Scientist: The target is the capsid cement protein from Proteus.

Target sequence: MAKNYIQAGNTIAIHNTTQHRIKSGQLVFVGKIATVALTDIAIKSVGDGITEGVFLLNKKVGITLKAGTVALVKNNEVVETEGMPAGMVWQDVEASDSAIAVKLNVAMPKQE

Starting minibinder sequence: SLEMLRREVIARIEEMIREGEFDIQEIQDKVRDFIIALPKEMRAEIAKIFSEFYDELYDPGMTVEEMKEVLSRMKEVLEAV

Computed backbone of the complex, before any changes:
């Protein structure tokens, strides 16, 4: 094992510093890292978030998105513009869909 | 039904205001179910109105009293739609 090994990196600690509960399965950012909470996390408490995999997230009703594009998240739902990147849209979705599959923390080819 | 969905989200809002304990994700989920039950022509406009409420609720600087005030305004909109 390399001397600088710390951990596998598939989970990260989530510190709930908000005034509201975090629910199991909710998308939570730790800095710019997208995570999905593994448990309910009360205010002023610490839980674990998973940082990899494909998850079904909430999508803002009325927008369409294509597989392979960046999944942007604002107010805990995937939006078309003005959100934080959470990963890659995994499957096409239509305007009437309320949920969307996203692969967490996958880099997009638009790196300059 | 639409009326059952309306009553359910309002009831949860009233409980959160009374208790001072908030679960914004739960409210968003219930409001989304309500919006999907509306006529298709209304959905985008109503979703935009609630999106503005979420901008306020997710602001990390919100106090408990400010959250209650926003939730009260959300309840008024739900009653009017």
């Amino acid at each position: 094992m390399a001397k600088n090994y710390i951990q596998a990196g598939n989970t990260i600690a989530i510190h709930n510093t908000t005034q509201h509960r975090i629910k199991s399965g909710q998308l939570v950012f730790v800095g710019k890292i997208a995570t999905v909470a593994l448990t309910d996390i009360a205010i002023k408490s610490v839980g674990d978030g998973i940082t990899e995999g494909v998850f079904l997230l909430n999508k803002k009703v009325g927008i369409t998105l294509k597989a392979g594009t960046v999944a942007l998240v604002k107010n805990n739902e995937v939006v078309e513009t003005e959100g934080m990147p959470a990963g890659m849209v995994w499957q096409d979705v239509e305007a009437s869909d309320s949920a969307i599959a996203v692969k967490l923390n996958v880099a997009m080819p638009k790196q300059e | 039904s639409l009326e059952m969905l309306r009553r359910e989200v309002i009831a949860r809002i009233e409980e959160m205001i009374r208790e001072g304990e908030f679960d914004i994700q739960e409210i968003q989920d219930k409001v989304r179910d309500f919006i999907i039950a509306l006529p298709k022509e209304m959905r985008a406009e109503i979703a935009k109105i609630f999106s503005e409420f979420y901008d306020e609720l997710y602001d990390p600087g919100m106090t408990v009293e400010e959250m209650k005030e926003v939730l009260s305004r959300m309840k008024e909109v739900l009653e009017a739609v």

All structures and outcomes here are computed predictions, not measurements.

If we change the binder's Asp55 to Gly and Met67 to Glu, does it hold the target any differently?

Colleague: Yes, its predicted hold weakens. In helix 3, Asp55 loses a salt bridge with target Lys74 and a hydrogen bond to target Asn75. Glu67 gains a hydrogen bond to target His20, but binder Tyr58 stops packing there.

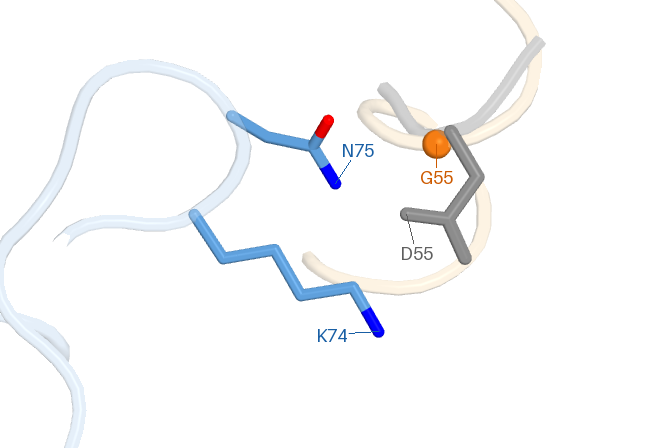
Asp55 to Gly beside target Lys74 and Asn75, with the old side chain gray, the new orange and target residues blue. Throughout, dashed lines are the polar contacts of just the one model drawn; the discussion ignores those that don't recur across predictions.

Scientist: Would Lys48 to Arg strengthen the starting design's grip?

Colleague: No, predicted binding stays roughly where it was, so Lys48 remains. Neither side chain makes steady contact from this helix 3 position.

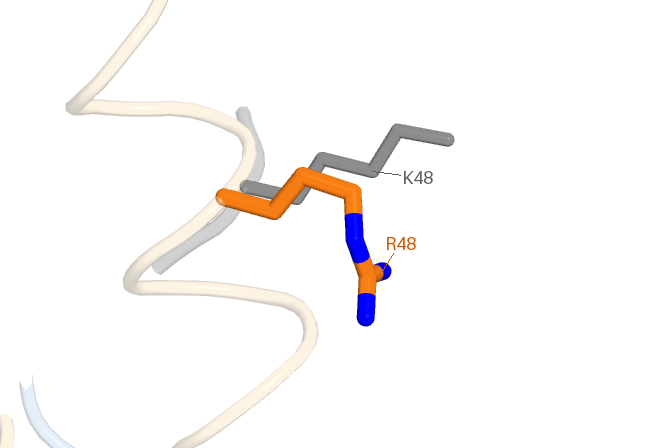
Lys48 to Arg, with no target residue close enough to draw.

Scientist: Is the variant with Ile36 to Leu and Ala44 to Lys worse at binding?

Colleague: No, it is predicted to be better, and both changes carry forward. In helix 2, Leu36 still rests against target Val61 and also reaches Ser96, while Lys44 in helix 3 brushes target Gly62. Either could be helping.

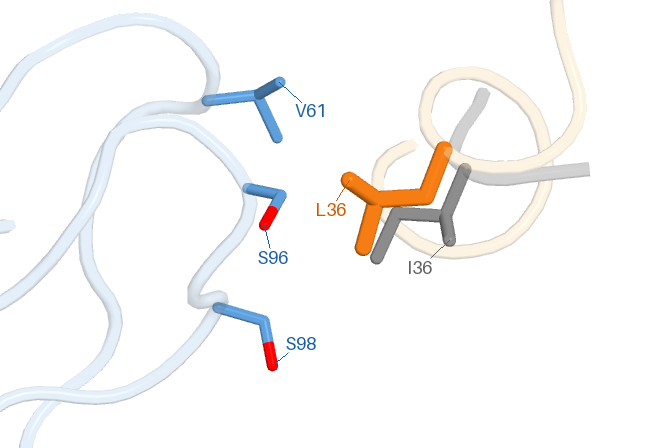
Ile36 to Leu beside target Val61, Ser96 and Ser98.

Scientist: What do Gln28 to His and Tyr58 to Gln do to complex formation?

Colleague: It is predicted to be strongly disfavoured, with no reliable pose. Gln28 normally hydrogen-bonds to the backbone of target Asn75, and the Tyr58 ring lies against target His20, Asn75 and Asn76. Disturbing two contacts with the same target loop may explain it.

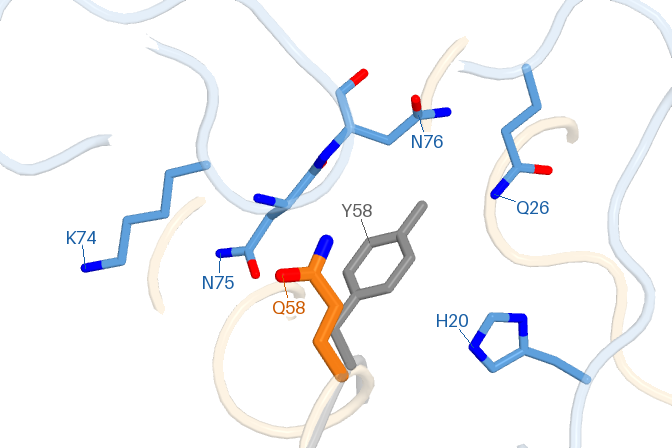
Tyr58 to Gln, overlaid on the earlier pose, with target His20, Asn75 and Asn76.

Scientist: With Ile24 to Thr and Asp55 to Tyr, is binding tightened or loosened?

Colleague: Greatly loosened in the prediction, which cannot place the binder with confidence. Threonine offers less nonpolar surface for target His20, and tyrosine lacks the charge that pairs with target Lys74. Either could be responsible.

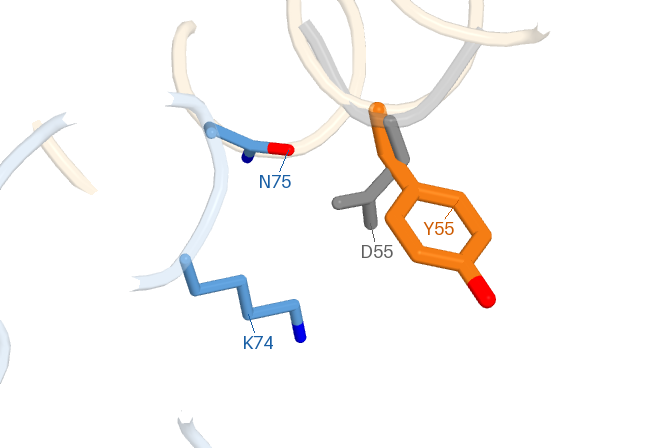
Asp55 to Tyr beside target Lys74 and Asn75.

Scientist: Does Tyr58 to Leu weaken binding?

Colleague: Yes, it is predicted to. Leucine still meets target His20 and Asn75 but misses Asn76, whose hydrogen bond shifts from binder Gln25 to Gln28. The broader tyrosine probably spans these target loops better.

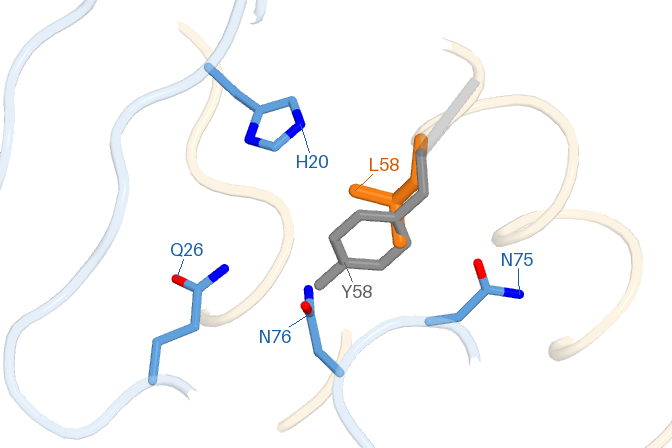
Tyr58 to Leu beside target His20, Gln26, Asn75 and Asn76.

Scientist: If we change Arg32 to His and Leu36 to Asn, is the hold any different?

Colleague: Yes, the modelled hold is weaker. His32 hydrogen-bonds to the backbone of target Lys59, but gives up arginine's salt bridge with target Glu77 and hydrogen bond to Asn58. Polar Asn36 only grazes target Val61 and Ser96, so both helix 2 changes may cost something.

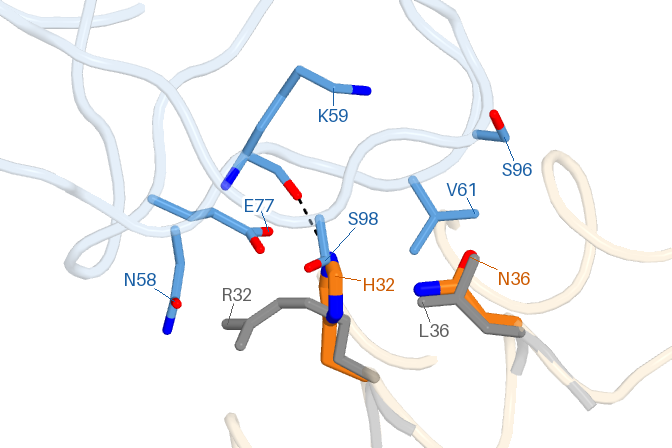
Arg32 to His and Leu36 to Asn beside target Asn58, Lys59, Val61, Glu77 and Ser96.

Scientist: Would Phe34 to Leu strengthen the grip?

Colleague: Yes, predicted binding strengthens, and Leu34 joins the best design so far. Neither residue has steady target contact from this helix 2 position, so the contacts don't explain the gain.

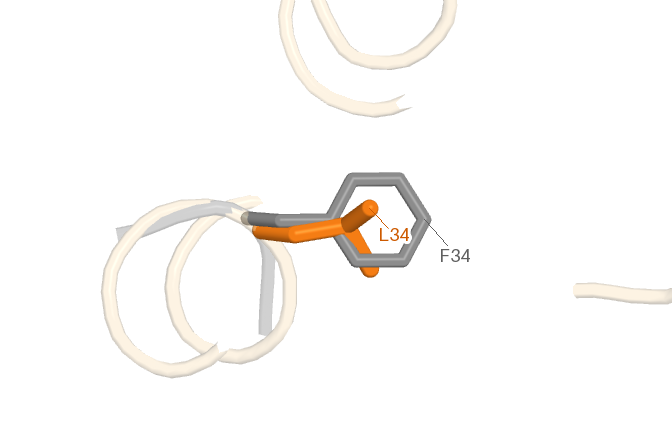
Phe34 to Leu, with no target residue close enough to draw.

Scientist: Does the Gln28 to Ile variant bind worse than that design?

Colleague: Yes, far worse by prediction, and no dependable pose emerges. Isoleucine's side chain cannot hydrogen-bond to the backbone of target Asn75, which suggests that this bond helps anchor helix 2.

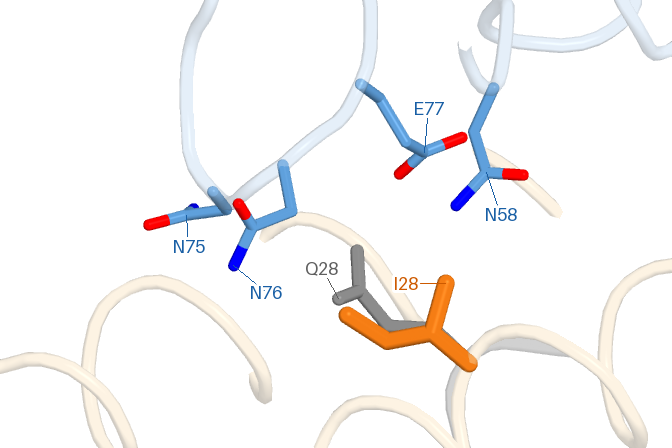
Gln28 to Ile beside target Asn58, Asn75, Asn76 and Glu77.

Scientist: What is expected for the complex with Ile24 to Ser and Ile35 to Met?

Colleague: Its formation is predicted to be strongly disfavoured, with the binder's placement uncertain. In helix 2, Ile24 ordinarily sits against target His20 and Ile35 against target Val61. Small, polar serine or flexible methionine could spoil that fit, but this step can't separate them.

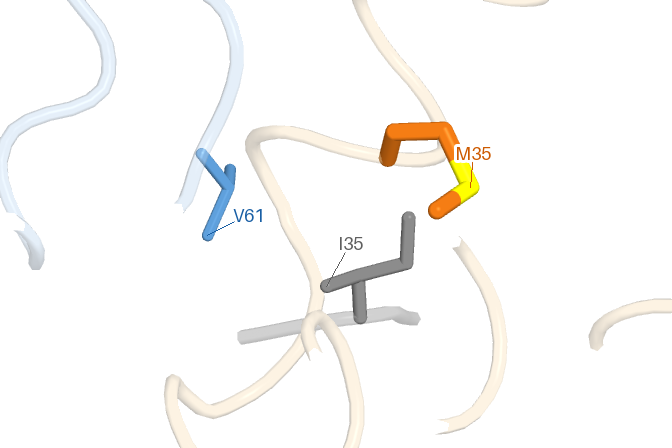
Ile35 to Met, overlaid on the earlier pose, with target Val61.

Scientist: Do Ala47 to Asn and Ser51 to Tyr tighten or loosen binding?

Colleague: They loosen it, going by the prediction. In helix 3, Asn47 hydrogen-bonds to the target backbone at Val61, and Tyr51 does so at target Lys74 while packing broadly nearby. But binder Ile35 and Arg43 lose their packing against target Val61, so the added bulk may displace more useful contacts.

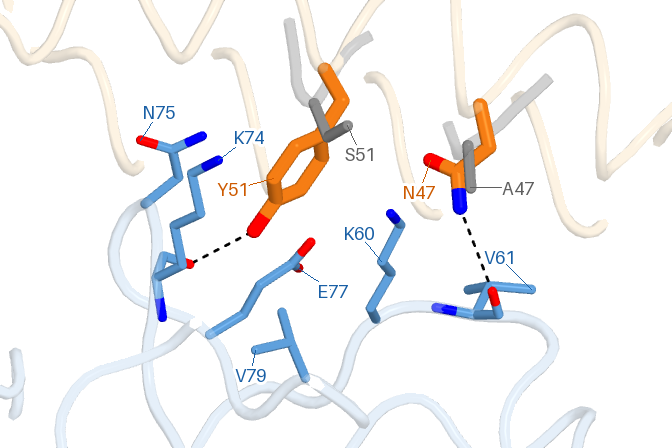
Ala47 to Asn and Ser51 to Tyr beside target Lys60, Val61, Lys74, Asn75 and Glu77.

Scientist: Do Lys30 to Arg and Lys48 to Arg weaken binding?

Colleague: Yes, predicted binding drops sharply. Neither position has steady target contact, yet binder Arg32 loses its packing against target Asn58 and Val61 and its salt bridge with Glu77. Arg48 alone makes little difference in the starting design, so an indirect effect of Arg30, or of the pair, seems likely.

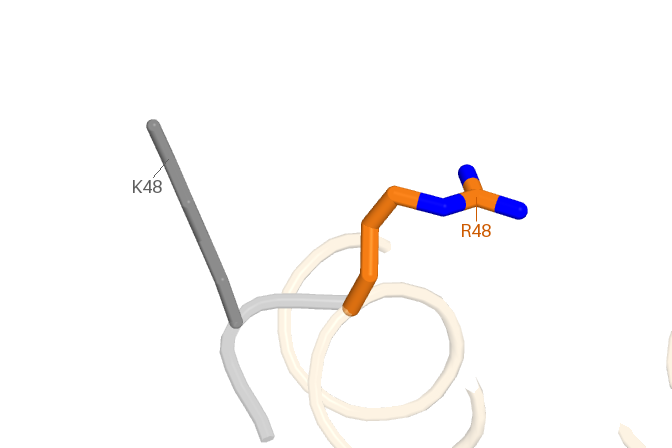
Lys48 to Arg, with the old binder overlaid on the new pose and no target residue drawn.

Scientist: If we change Leu36 to Val and Asp55 to Gly, does the binder hold on differently?

Colleague: Yes, its computed hold weakens. The shorter Val36 keeps target Val61 but misses Ser96, and Gly55 forfeits the bonds to target Lys74 and Asn75. Both losses may contribute.

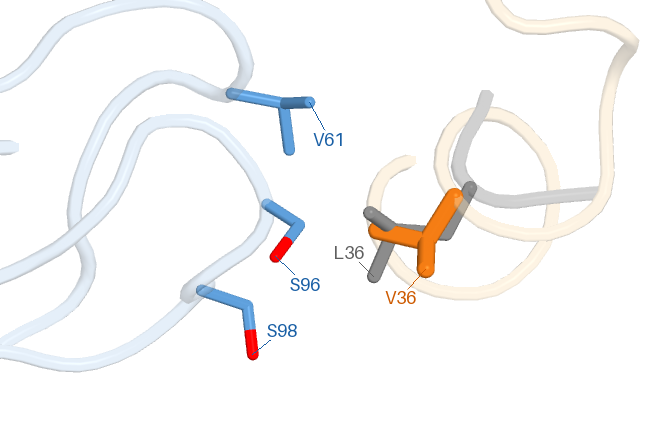
Leu36 to Val beside target Val61, Ser96 and Ser98.

Scientist: Would Gln25 to Glu with Lys48 to Arg strengthen the grip?

Colleague: Yes, predicted binding is far stronger, and both changes carry forward. Position 25 in helix 2 trades a hydrogen bond to target Asn76 for packing and a salt bridge with target Lys23. Arg48 only skims target Lys60, so the new charge pair is the likelier cause, though this step doesn't isolate it.

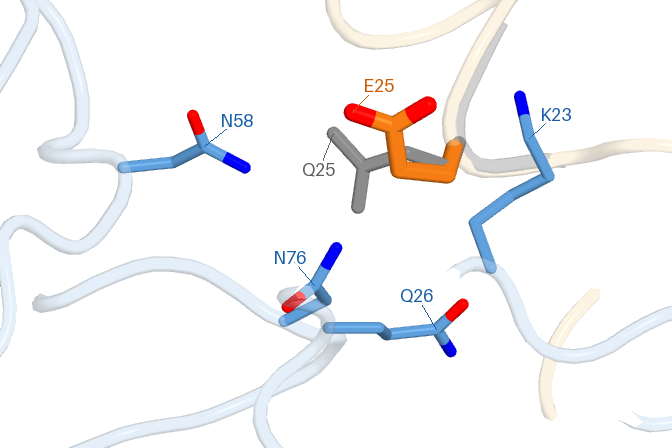
Gln25 to Glu beside target Lys23, Gln26, Asn58 and Asn76.

Scientist: Is the Phe22 to Val variant worse than the best design so far?

Colleague: Yes, it is predicted to bind worse. In a binder loop, Phe22 lies against target His20 and shares a backbone hydrogen bond with target Arg21. Valine hardly reaches that histidine, and both the backbone bond and Glu25's salt bridge disappear. The ring may position this whole stretch.

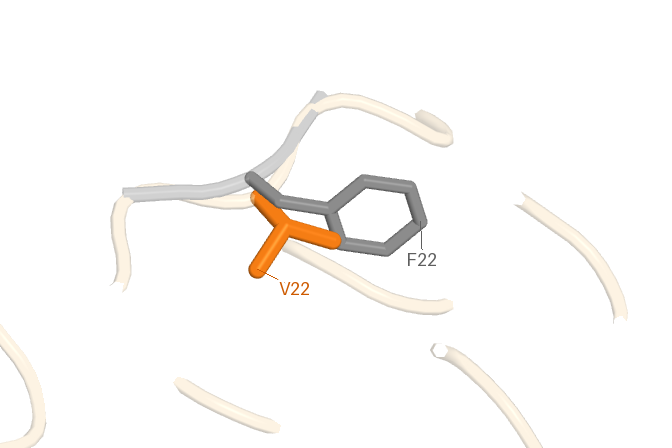
Phe22 to Val, with the old binder overlaid on the new pose and no target residue drawn.

Scientist: How do Met62 to Ile and Val64 to Pro affect complex formation?

Colleague: It is predicted to be disfavoured. Loop position 62 still only grazes target Gln19, while binder Pro64 and Met67 now pack against it. However, binder Arg32, Ala47 and Tyr58 each lose some packing. Proline might alter helix 4, but the cause is unresolved.

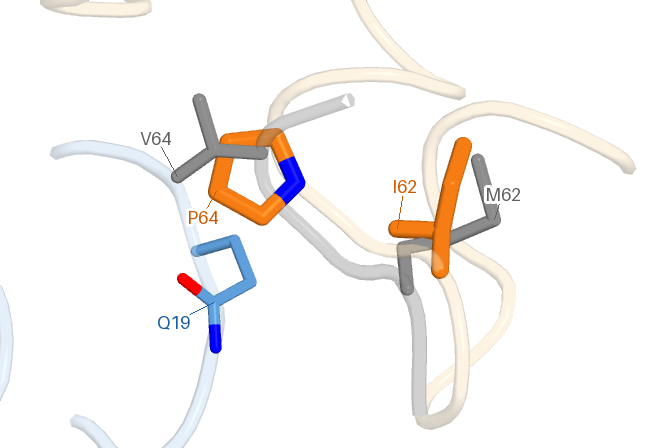
Met62 to Ile and Val64 to Pro beside target Gln19.

Scientist: With Ser51 to Asp and Tyr58 to His, is binding tighter or looser?

Colleague: Much looser, as modelled. Asp51 forms a salt bridge with target Lys60 but sits near target Glu77, which may repel it. His58 keeps only target Asn75, losing His20 and Asn76, and binder Glu25 loses its salt bridge too.

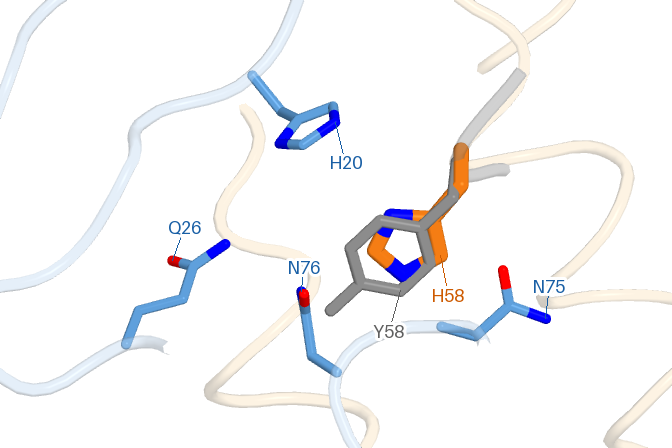
Tyr58 to His beside target His20, Gln26, Asn75 and Asn76.

Scientist: Does Glu25 to Ile weaken binding?

Colleague: Yes, the predicted loss is large. Isoleucine packs against target Lys23, Gln26 and Asn76 but cannot form the salt bridge, and binder Tyr58 loses contact with target Asn76. Charge appears to matter more here than added packing.

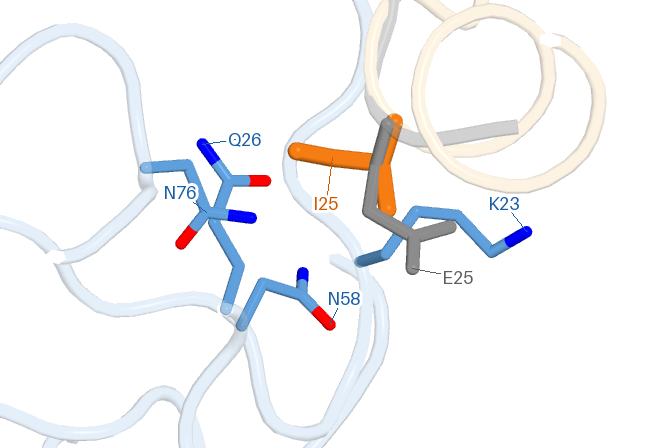
Glu25 to Ile beside target Lys23, Gln26, Asn58 and Asn76.

Scientist: If we change Arg32 to Ser and Asp55 to Val, does the hold differ?

Colleague: Yes, it is expected to weaken. Their salt bridges with target Glu77 and Lys74 vanish, as does Glu25's with target Lys23. Binder Gln28, Ser51 and Tyr54 find new contacts, which apparently don't compensate.

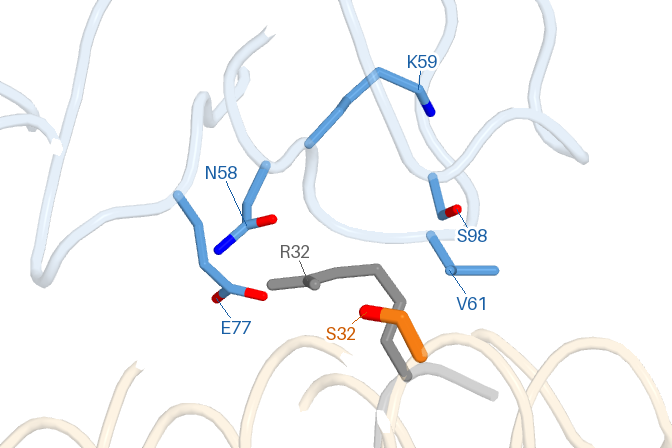
Arg32 to Ser beside target Asn58, Lys59, Val61, Glu77 and Ser98.

Scientist: Which design is best overall?

Colleague: The one combining Gln25 to Glu, Phe34 to Leu, Ile36 to Leu, Ala44 to Lys and Lys48 to Arg. It is predicted to bind far better than the start, with a confidently modelled interface.

Its sequence: SLEMLRREVIARIEEMIREGEFDIEEIQDKVRDLILALPKEMRKEIARIFSEFYDELYDPGMTVEEMKEVLSRMKEVLEAV

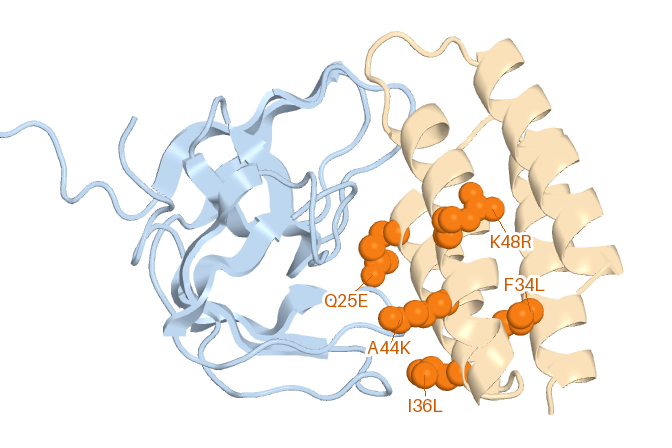
The final complex, with the target pale blue, the binder pale orange and changed side chains as orange spheres.

Scientist: What does this target want from a binder?

Colleague: The predictions favour matched charges along its loops: binder Asp23 and Glu25 for target Lys23, Asp55 for target Lys74, and Arg32 for target Glu77. They also favour a hydrogen-bonding Gln28 for the backbone of target Asn75. For packing, they prefer aromatic Phe22 and Tyr58 with nonpolar Ile24 around target His20, and aliphatic Ile35 and Leu36 against target Val61.

Single changes argue against making binder positions 25 or 28 nonpolar, or replacing the rings at 22 and 58 with smaller side chains. Less certainly, paired changes argue against removing the charges at 32 and 55, making 24 polar, or putting bulk or an acid at 51. Added contacts are best avoided when they displace established ones.